# An antibody Fv against an ArsR family transcriptional regulator

Let's begin with an aspartate. It sat in a loop of our target, an ArsR family transcriptional regulator from Halobacteria, where an arginine and a histidine of the starting antibody both reached for it. Every structure and every change in binding here was computed, and none was measured.

The target: MTDVRFENGKRVIQRWDTVFSAVAAEPRRQLLVSLLDASPDGTVPLPESAINPNVPANPGTLEQELYHEHLPILADSGFIEWTVDPLVAARGPRFEEVAIVFDALHGVAGEIPDSLVVGCQRLERERQLSGDTGSDSRGRF

The starting Fv: VH: QVQLVQSGAEVKKPGASVKVSCKAFGYTFTDYAIHWVRQAPGQGLEWVGWIKPLTGKTNYAQKFQGRVTMTRDTSISTAYMELSRLRSDDTAVYYCARRDPEVLVPAIWGQGTMVTVSS VL: DIQMTQSPSSVSASVGDRVTIACRASESVGNNLNWYQQRPGKAPQLLIYAASYLLSGVPSRFSGSGSGTDFTLTINSLQPEDFATYYCQQSKSDPWTFGGGTKLEIK

Predicted complex (target, then binder):
């Protein structure tokens, strides 16, 4: 009993480290959000689904980074499944473990500091939805 | 190797309920959603919904909302679809299906369960 | 819901003919379009996924094309075993929706 509880604790710590490592890159965050918004058993196209629309990106360079770095990281952890031809991704068996991070952050978008929200289209949208009543839309900028 | 085996044909009266089972073999049952698709005689294919066996979470087509309940028993790797308040137009073959991880689309189908609703 | 319109509803053709089946989505599905073959009394079998990719073991006389809203399945040099009903299906969003089907009959 004590040994089982102790080993479970170690596995939980490792799984959280894996989750935070997975979300520690913008192309991986964009892809995971695209998968969250898609049909749970559908596919999303690449590199398109890993592009931040607010940041210029070379699709060819991103495609190489996805193929050689980002997709393997996510797939090895079970968060996605993917194919090369066509280059697409789908939710993997452990997708729910990483999805909870985004569900939590999106739910509190109104409380996240501007330094982490302004320029991120998805978080800006979630902040606007959470404060929809009474939003100032006059555009002072 | 990977296989979905469904329960046998059912004959029901209007107003009754039916519960169709889909037993999974050759893979970790909790790794993949199970989709349910039906086909009335001589008609096309119609998606009913899915269940995620790991969490029990479901999503149903609007047409079936309030009449369909999808459940699972992970201890026997079996998914269930129950349809209540049956009507004659619920007569169909009901399929369960799963995504093929090599192509990422539904390519693994059960053999189908004929449900006949007649007075 | 994304509606899938498939045409024609049936086609009669001879062995060796080319047959073309059209599928139109009510809004863009990108490449999330699959084609299934269904023989009488059998479950659907996947032929083509991601609009144009043949499943392993599917004969090369089958081809798919299109993206967005307009898609085509083509069977070159029709064979006797190609008697079946063909369905397109979008997998971009829930609910997954199917075309009405095309019954292929050989003269």
């Amino acid at each position: 009993m004590t040994d089982v509880r102790f080993e479970n604790g170690k596995r939980v710590i490792q799984r959280w480290d894996t989750v935070f490592s997975a979300v520690a890159a913008e192309p991986r965050r964009q892809l995971l959000v695209s998968l969250l918004d898609a049909s749970p058993d559908g596919t999303v196209p690449l590199p398109e689904s890993a592009i931040n629309p607010n940041v210029p990106a070379n699709p060819g360079t991103l495609e190489q980074e996805l193929y050689h770095e980002h997709l393997p990281i996510l797939a090895d952890s079970g968060f996605i499944e993917w194919t090369v031809d066509p280059l697409v991704a789908a939710r993997g068996p452990r997708f729910e473990e990483v999805a909870i991070v985004f569900d939590a952050l999106h739910g509190v978008a109104g409380e996240i500091p501007d330094s982490l929200v302004v320029g991120c289209q998805r978080l800006e949208r979630e902040r606007q939805l959470s404060g929809d009543t009474g939003s100032d839309s006059r555009g002072r900028f | 190797q990977v296989q979905l085996v469904q329960s046998g044909a059912e004959v029901k009266k209007p107003g009754a309920s039916v519960k169709v089972s889909c037993k999974a073999f050759g893979y970790t049952f909790t790794d993949y959603a199970i989709h349910w698709v039906r086909q009335a005689p001589g008609q096309g294919l119609e998606w009913v919904g899915w269940i995620k066996p790991l969490t029990g979470k479901t999503n149903y087509a609007q047409k079936f909302q309030g009449r369909v309940t999808m459940t699972r028993d992970t201890s026997i790797s079996t998914a269930y679809m129950e349809l209540s308040r049956l009507r004659s137009d619920d007569t169909a073959v009901y399929y369960c299906a799963r995504r093929d991880p090599e192509v990422l689309v539904p390519a693994i189908w059960g053999q189908g369960t004929m449900v006949t609703v007649s007075s | 819901d994304i509606q899938m319109t498939q045409s024609p509803s049936s086609v009669s053709a001879s062995v060796g003919d080319r047959v073309t089946i059209a599928c139109r989505a009510s809004e863009s599905v990108g490449n999330n379009l699959n084609w299934y073959q269904q023989r009488p009394g059998k479950a659907p079998q996947l032929l083509i996924y991601a609009a144009s990719y043949l499943l392993s073991g599917v004969p090369s006389r089958f081809s798919g094309s299109g993206s967005g809203t307009d898609f085509t399945l083509t069977i070159n040099s029709l064979q006797p075993e190609d008697f079946a009903t063909y369905y397109c299906q979008q997998s971009k969003s829930d609910p997954w929706t199917f075309g009405g089907g095309t019954k292929l009959e050989i003269k």

Numbering runs sequentially along each chain, and I'll mark antibody residues as heavy or light. Our aspartate, target D41, made a salt bridge with heavy R99 and a hydrogen bond with heavy H35. Each candidate was built on the best design so far, the incumbent, and compared with it.

## Light Y53->L

Light Y53->L, in CDR-L2, sharply lowered predicted affinity. The tyrosine had hydrogen-bonded to target D85 and rested against D85 and P86. Leucine offers that acid no polar partner, which may have mattered, but the candidate gave no reliable pose to inspect.

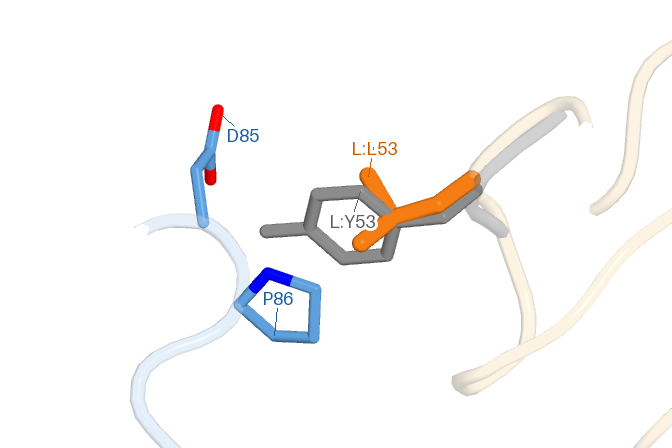
Light Y53->L overlaid on the earlier pose, with the old side chain gray, the new one orange, and target D85 and P86 blue. Each close-up shows one of several predicted models, with close polar atoms joined by dashes; the text goes by what most predictions agree on, which may be fewer bonds.

## Heavy L104->I

Heavy L104->I, in CDR-H3, was predicted to impair binding severely. Leucine had nestled against target T43, E81, W82, T83 and A90, mostly strand residues. The candidate could not be placed with confidence. Isoleucine is similarly hydrophobic but branches nearer the backbone, so I suspect shape mattered.

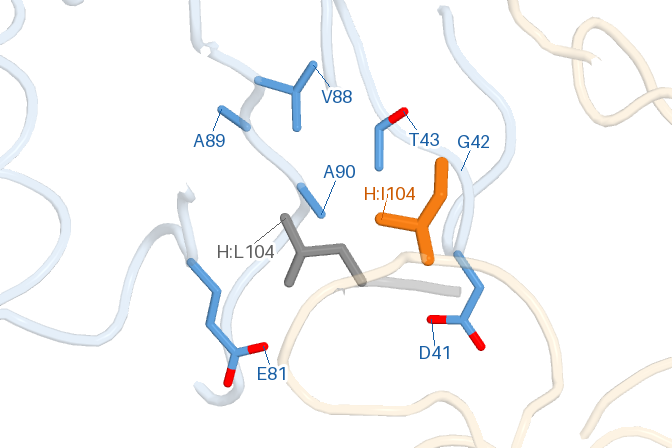
Heavy L104->I overlaid on the earlier pose, near target T43, E81 and A90.

## Heavy E102->F

With heavy E102->F, also in CDR-H3, predicted affinity fell steeply. The glutamate had only grazed target T83, and the candidate had no dependable pose. So faint a contact doesn't explain the loss.

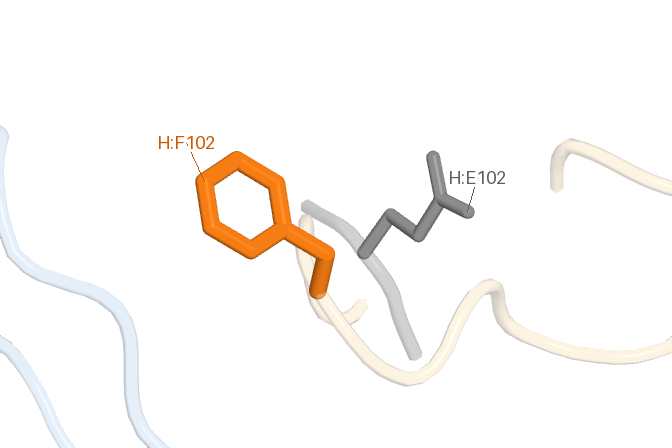
Heavy E102->F, with no target residue close enough to draw.

## Light S91->D

Light S91->D, in CDR-L3, raised predicted affinity greatly and gave us a new incumbent. Serine had brushed target S39 and G42, while aspartate brushed only G42. Elsewhere, heavy Y32 settled against target E81, but these small shifts leave the size of the gain unexplained.

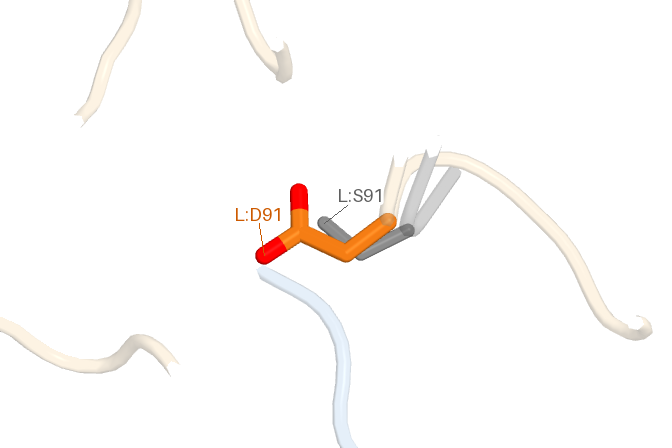
Light S91->D, with no target residue within drawing range.

## Light S93->Y

Light S93->Y left predicted affinity about level, so the incumbent stayed. Both side chains at this CDR-L3 position merely skimmed target S39; the ring found nothing more to hold.

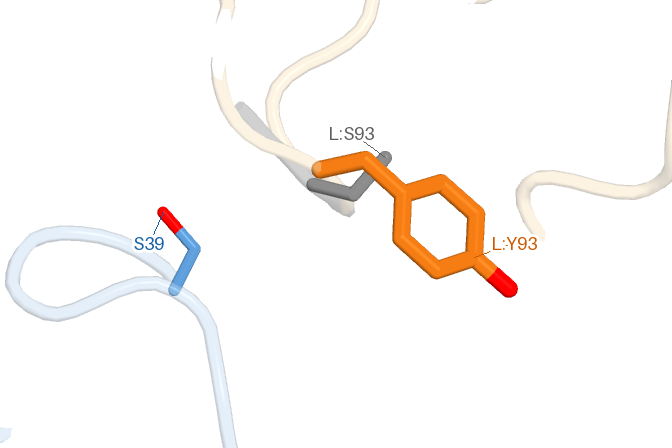
Light S93->Y beside target S39.

## Heavy D31->I

Heavy D31->I, in CDR-H1, made little difference to predicted binding and was set aside. Either residue leaned on target P93, a contact that needs no charge. Light W96 gained contacts with target S39 and D41, while heavy Y32 lost its packing against target E81.

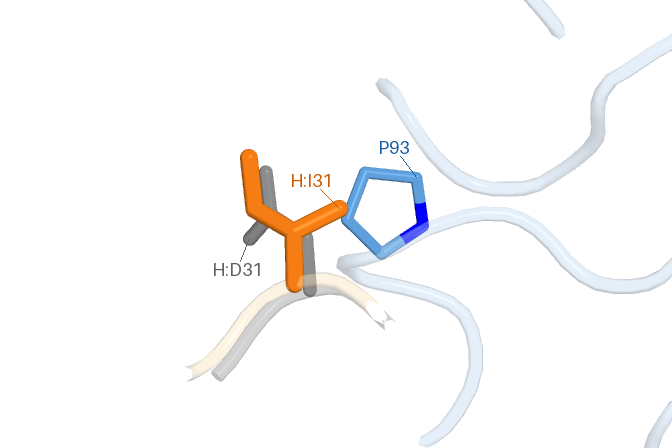
Heavy D31->I beside target P93.

## Heavy Y32->G/L104->D

The pair heavy Y32->G/L104->D was predicted to impair binding badly. Both original residues had touched target E81, and no trustworthy pose emerged without them. Glycine removed a ring, and aspartate put negative charge where leucine had packed beside an acid. Either could have hurt; we can't separate them.

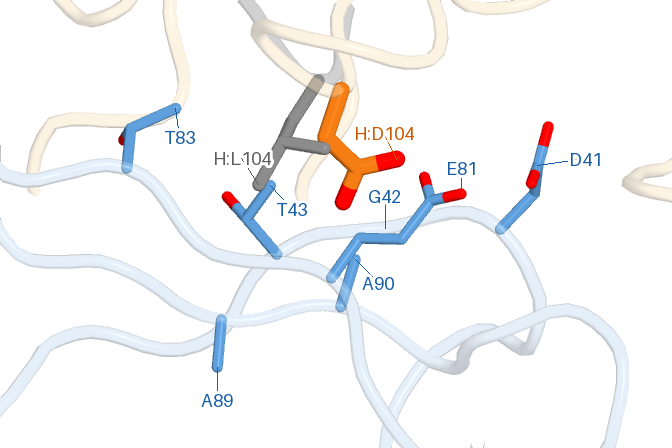
Heavy L104->D overlaid on the earlier pose, near target D41, T43, E81 and T83.

## Heavy A33->Y

Heavy A33->Y, in CDR-H1, was predicted to improve binding and was carried forward. Alanine had scarcely reached target D41, whereas tyrosine lay against both P40 and D41, plausibly filling spare room. Nearby, heavy K52 packed against target E96 and escaped the like charge of target R91, though heavy Y32 and H35 lost some packing.

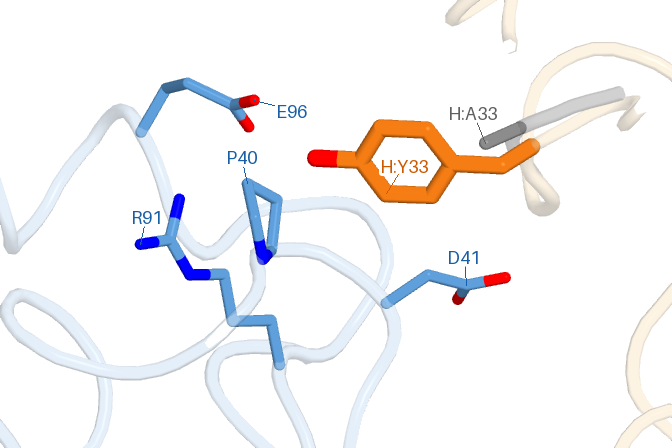
Heavy A33->Y with target P40, D41, R91 and E96.

## Heavy L104->S

After heavy L104->S, predicted affinity plunged. Leucine's packing across target T43, E81, W82 and T83 gave way to glancing contacts with D41, T43 and A90. Heavy R99 also lost its hydrogen bond to the target R91 backbone. Serine was probably too small and polar for this surface.

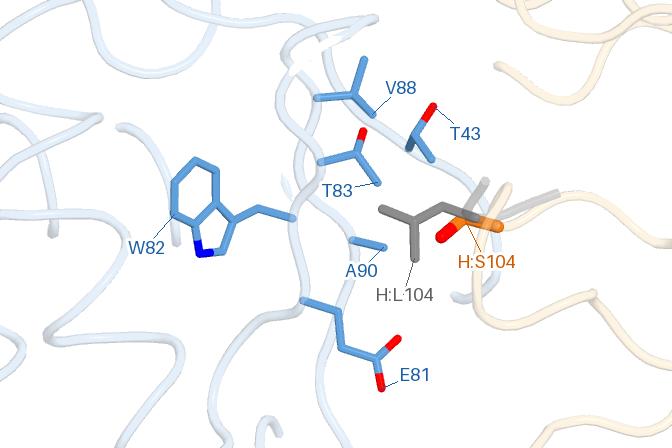
Heavy L104->S among target T43, E81, W82 and T83.

## Heavy R99->P/light W96->R

Together, heavy R99->P/light W96->R sent predicted affinity far down. Heavy R99, in CDR-H3, had formed salt bridges with target D41 and E81; light W96, in CDR-L3, had lacked a steady partner. Now the antibody sat differently, with the proline against target H68 and the new arginine hydrogen-bonded to the target Y67 backbone. Losing the bridges is a plausible cause, but neither replacement was tested alone.

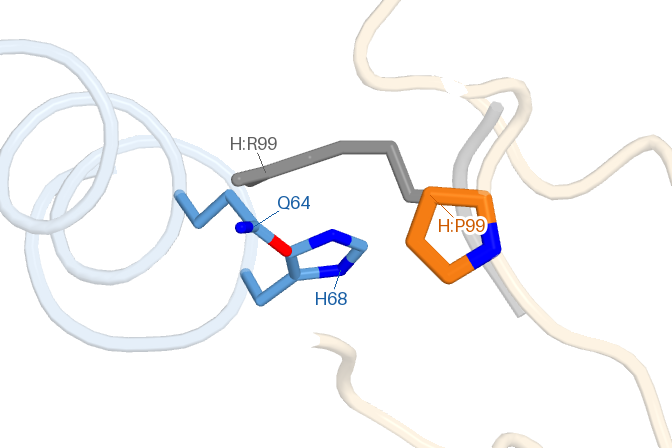
Heavy R99->P near target Q64 and H68, with the old binder overlaid on the new pose.

## Light Y53->N

With light Y53->N, predicted affinity held roughly steady, and tyrosine stayed. Asparagine kept the packing against target P86 but lost the D85 contacts. So that hydrogen bond looked dispensable, and its loss alone hardly explains leucine's result. Perhaps polarity mattered, although the incumbent had also changed in between.

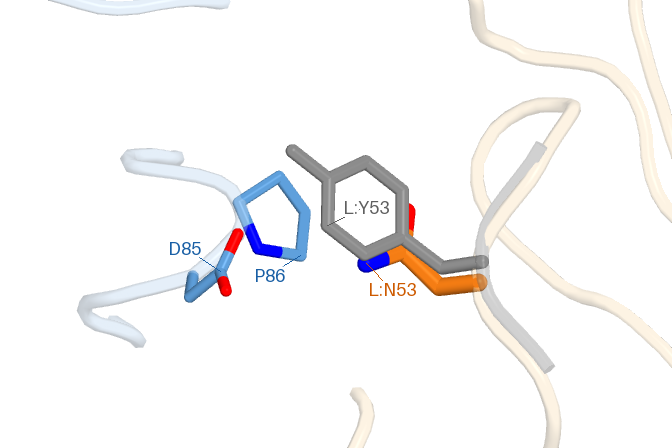
Light Y53->N beside target D85 and P86.

## Heavy Y32->R

Heavy Y32->R, in CDR-H1, was predicted neither to improve nor to impair binding appreciably, and was not kept. A marginal contact with target E81 became a salt bridge. The cost of stripping water from both charges may have offset their attraction.

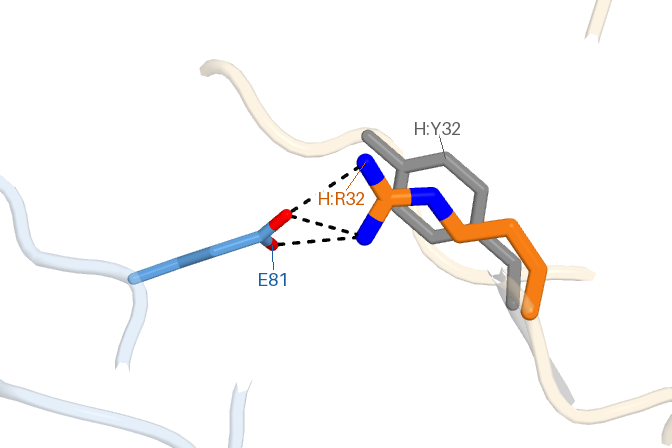
Heavy Y32->R beside target E81.

## Heavy Y32->F

Heavy Y32->F scarcely moved predicted affinity, leaving the incumbent in place. Phenylalanine had no lasting target contact, where tyrosine had grazed target E81. Apparently the hydroxyl contributed little in this design.

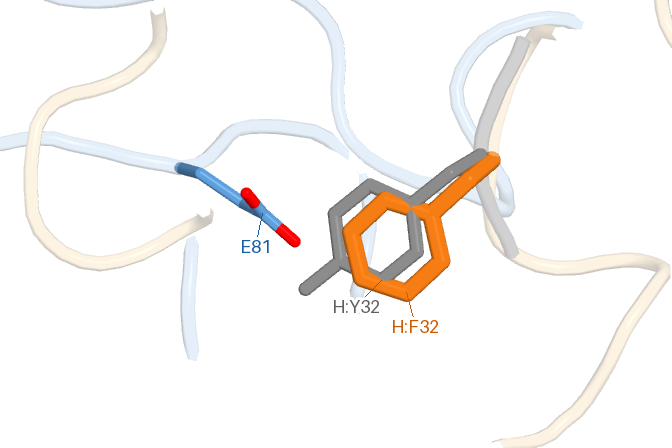
Heavy Y32->F with target E81.

## Heavy P106->T/light K92->Y

With heavy P106->T/light K92->Y, predicted affinity rose, and both replacements joined the incumbent. The CDR-H3 position made no steady target contact before or after, and the CDR-L3 position only brushed target S39 either way. The contacts tell us neither why this helped nor which replacement was responsible.

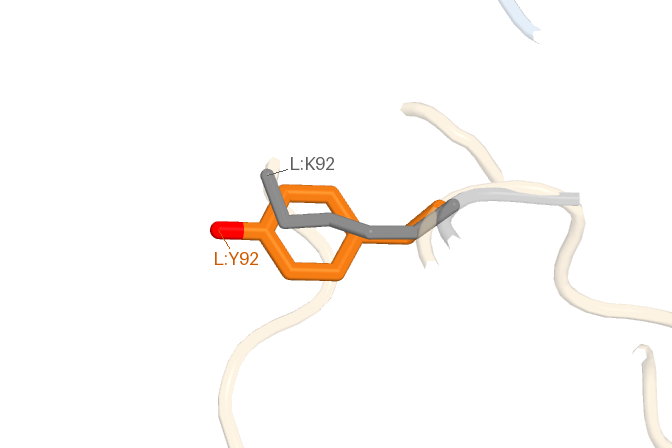
Light K92->Y, with no target residue near enough to show.

## Light D91->H

Light D91->H was predicted to impair binding greatly. Aspartate had skimmed target S39 and G42; histidine hydrogen-bonded to the target D41 backbone. Meanwhile, light W96 lost its hydrogen bond to target S39, and heavy K52 parted from target E96. Since aspartate outdid both serine and histidine, its charge may have helped indirectly.

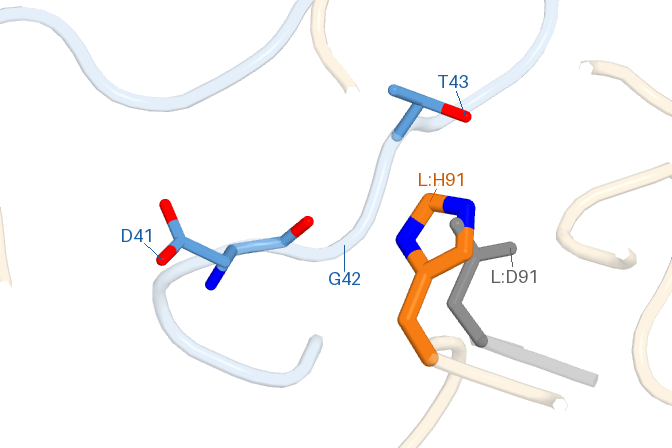
Light D91->H with target D41, G42 and T43.

## Heavy Y33->M

Heavy Y33->M kept predicted affinity about the same, so tyrosine remained. Methionine covered target P40 and D41, as the ring had. Recall that alanine did worse here: reach seemed to matter more than aromaticity.

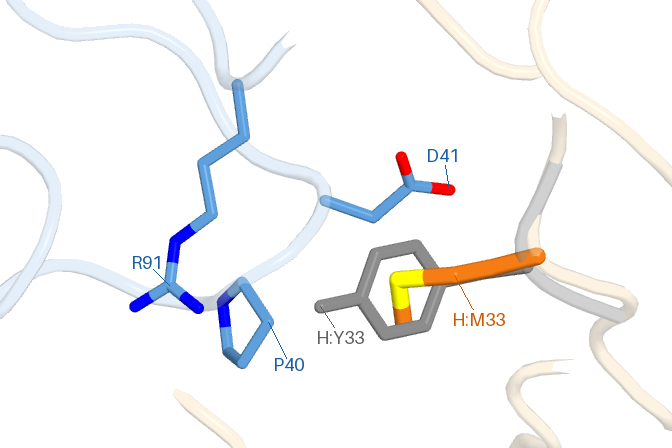
Heavy Y33->M with target P40, D41 and R91.

## Heavy T55->Q

Heavy T55->Q, in CDR-H2, left predicted binding essentially unchanged and was not adopted. Both residues lightly touched target E96. Heavy K52 lost its salt bridge to that glutamate here too, suggesting that this loss alone did not sink light D91->H.

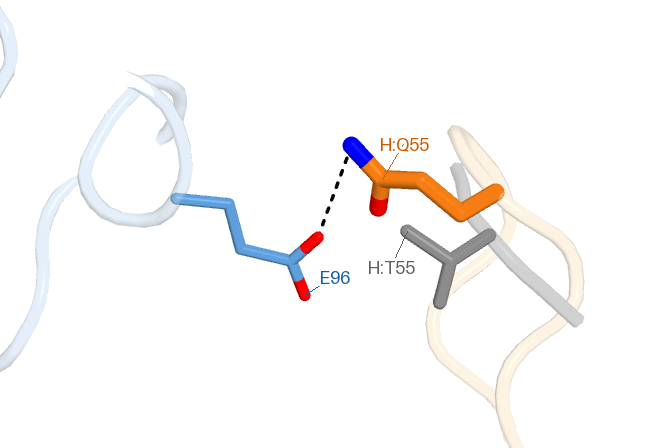
Heavy T55->Q beside target E96.

## Heavy A33->Y/P106->T with light S91->D/K92->Y

The best design overall carried these four replacements, and its predicted affinity stood far above that of the start, with a confidently modelled interface.

Its sequence: VH: QVQLVQSGAEVKKPGASVKVSCKAFGYTFTDYYIHWVRQAPGQGLEWVGWIKPLTGKTNYAQKFQGRVTMTRDTSISTAYMELSRLRSDDTAVYYCARRDPEVLVTAIWGQGTMVTVSS VL: DIQMTQSPSSVSASVGDRVTIACRASESVGNNLNWYQQRPGKAPQLLIYAASYLLSGVPSRFSGSGSGTDFTLTINSLQPEDFATYYCQQDYSDPWTFGGGTKLEIK

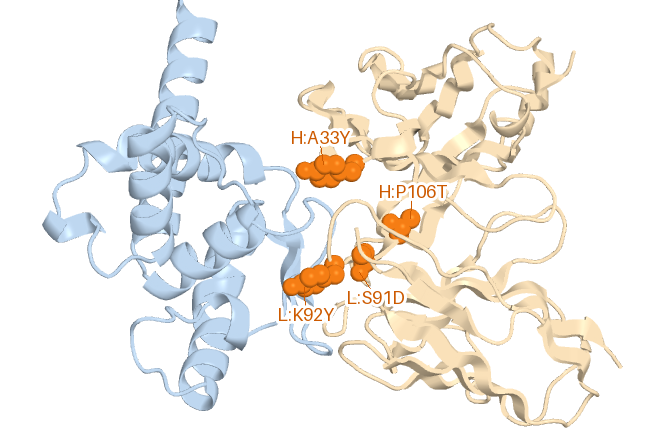
The whole final complex, target pale blue and binder pale orange, with side chains that differ from the start as orange spheres.

So what did this target want? At the centre, the predictions favored leucine at heavy 104 against the target strands, and designs retaining arginine at heavy 99 between target D41 and E81. Over target P40 and D41, they favored a large packing side chain at heavy 33, either tyrosine or methionine. Heavy H35 and W50, with light N32, D94 and W96, completed the modelled grip on that loop, though none was varied alone.

They also favored aspartate at light 91, despite its slight contact, and the pairing of heavy T106 with light Y92. At light 53, they preferred a side chain with a polar group that could still lie against target P86. Heavy 31, 32 and 55 and light 93 tolerated the single replacements tried.

The predictions argued against a small polar or beta-branched residue at heavy 104, leucine at light 53, phenylalanine at heavy 102 and histidine at light 91. And an added salt bridge or hydrogen bond was no guarantee that predicted affinity would rise.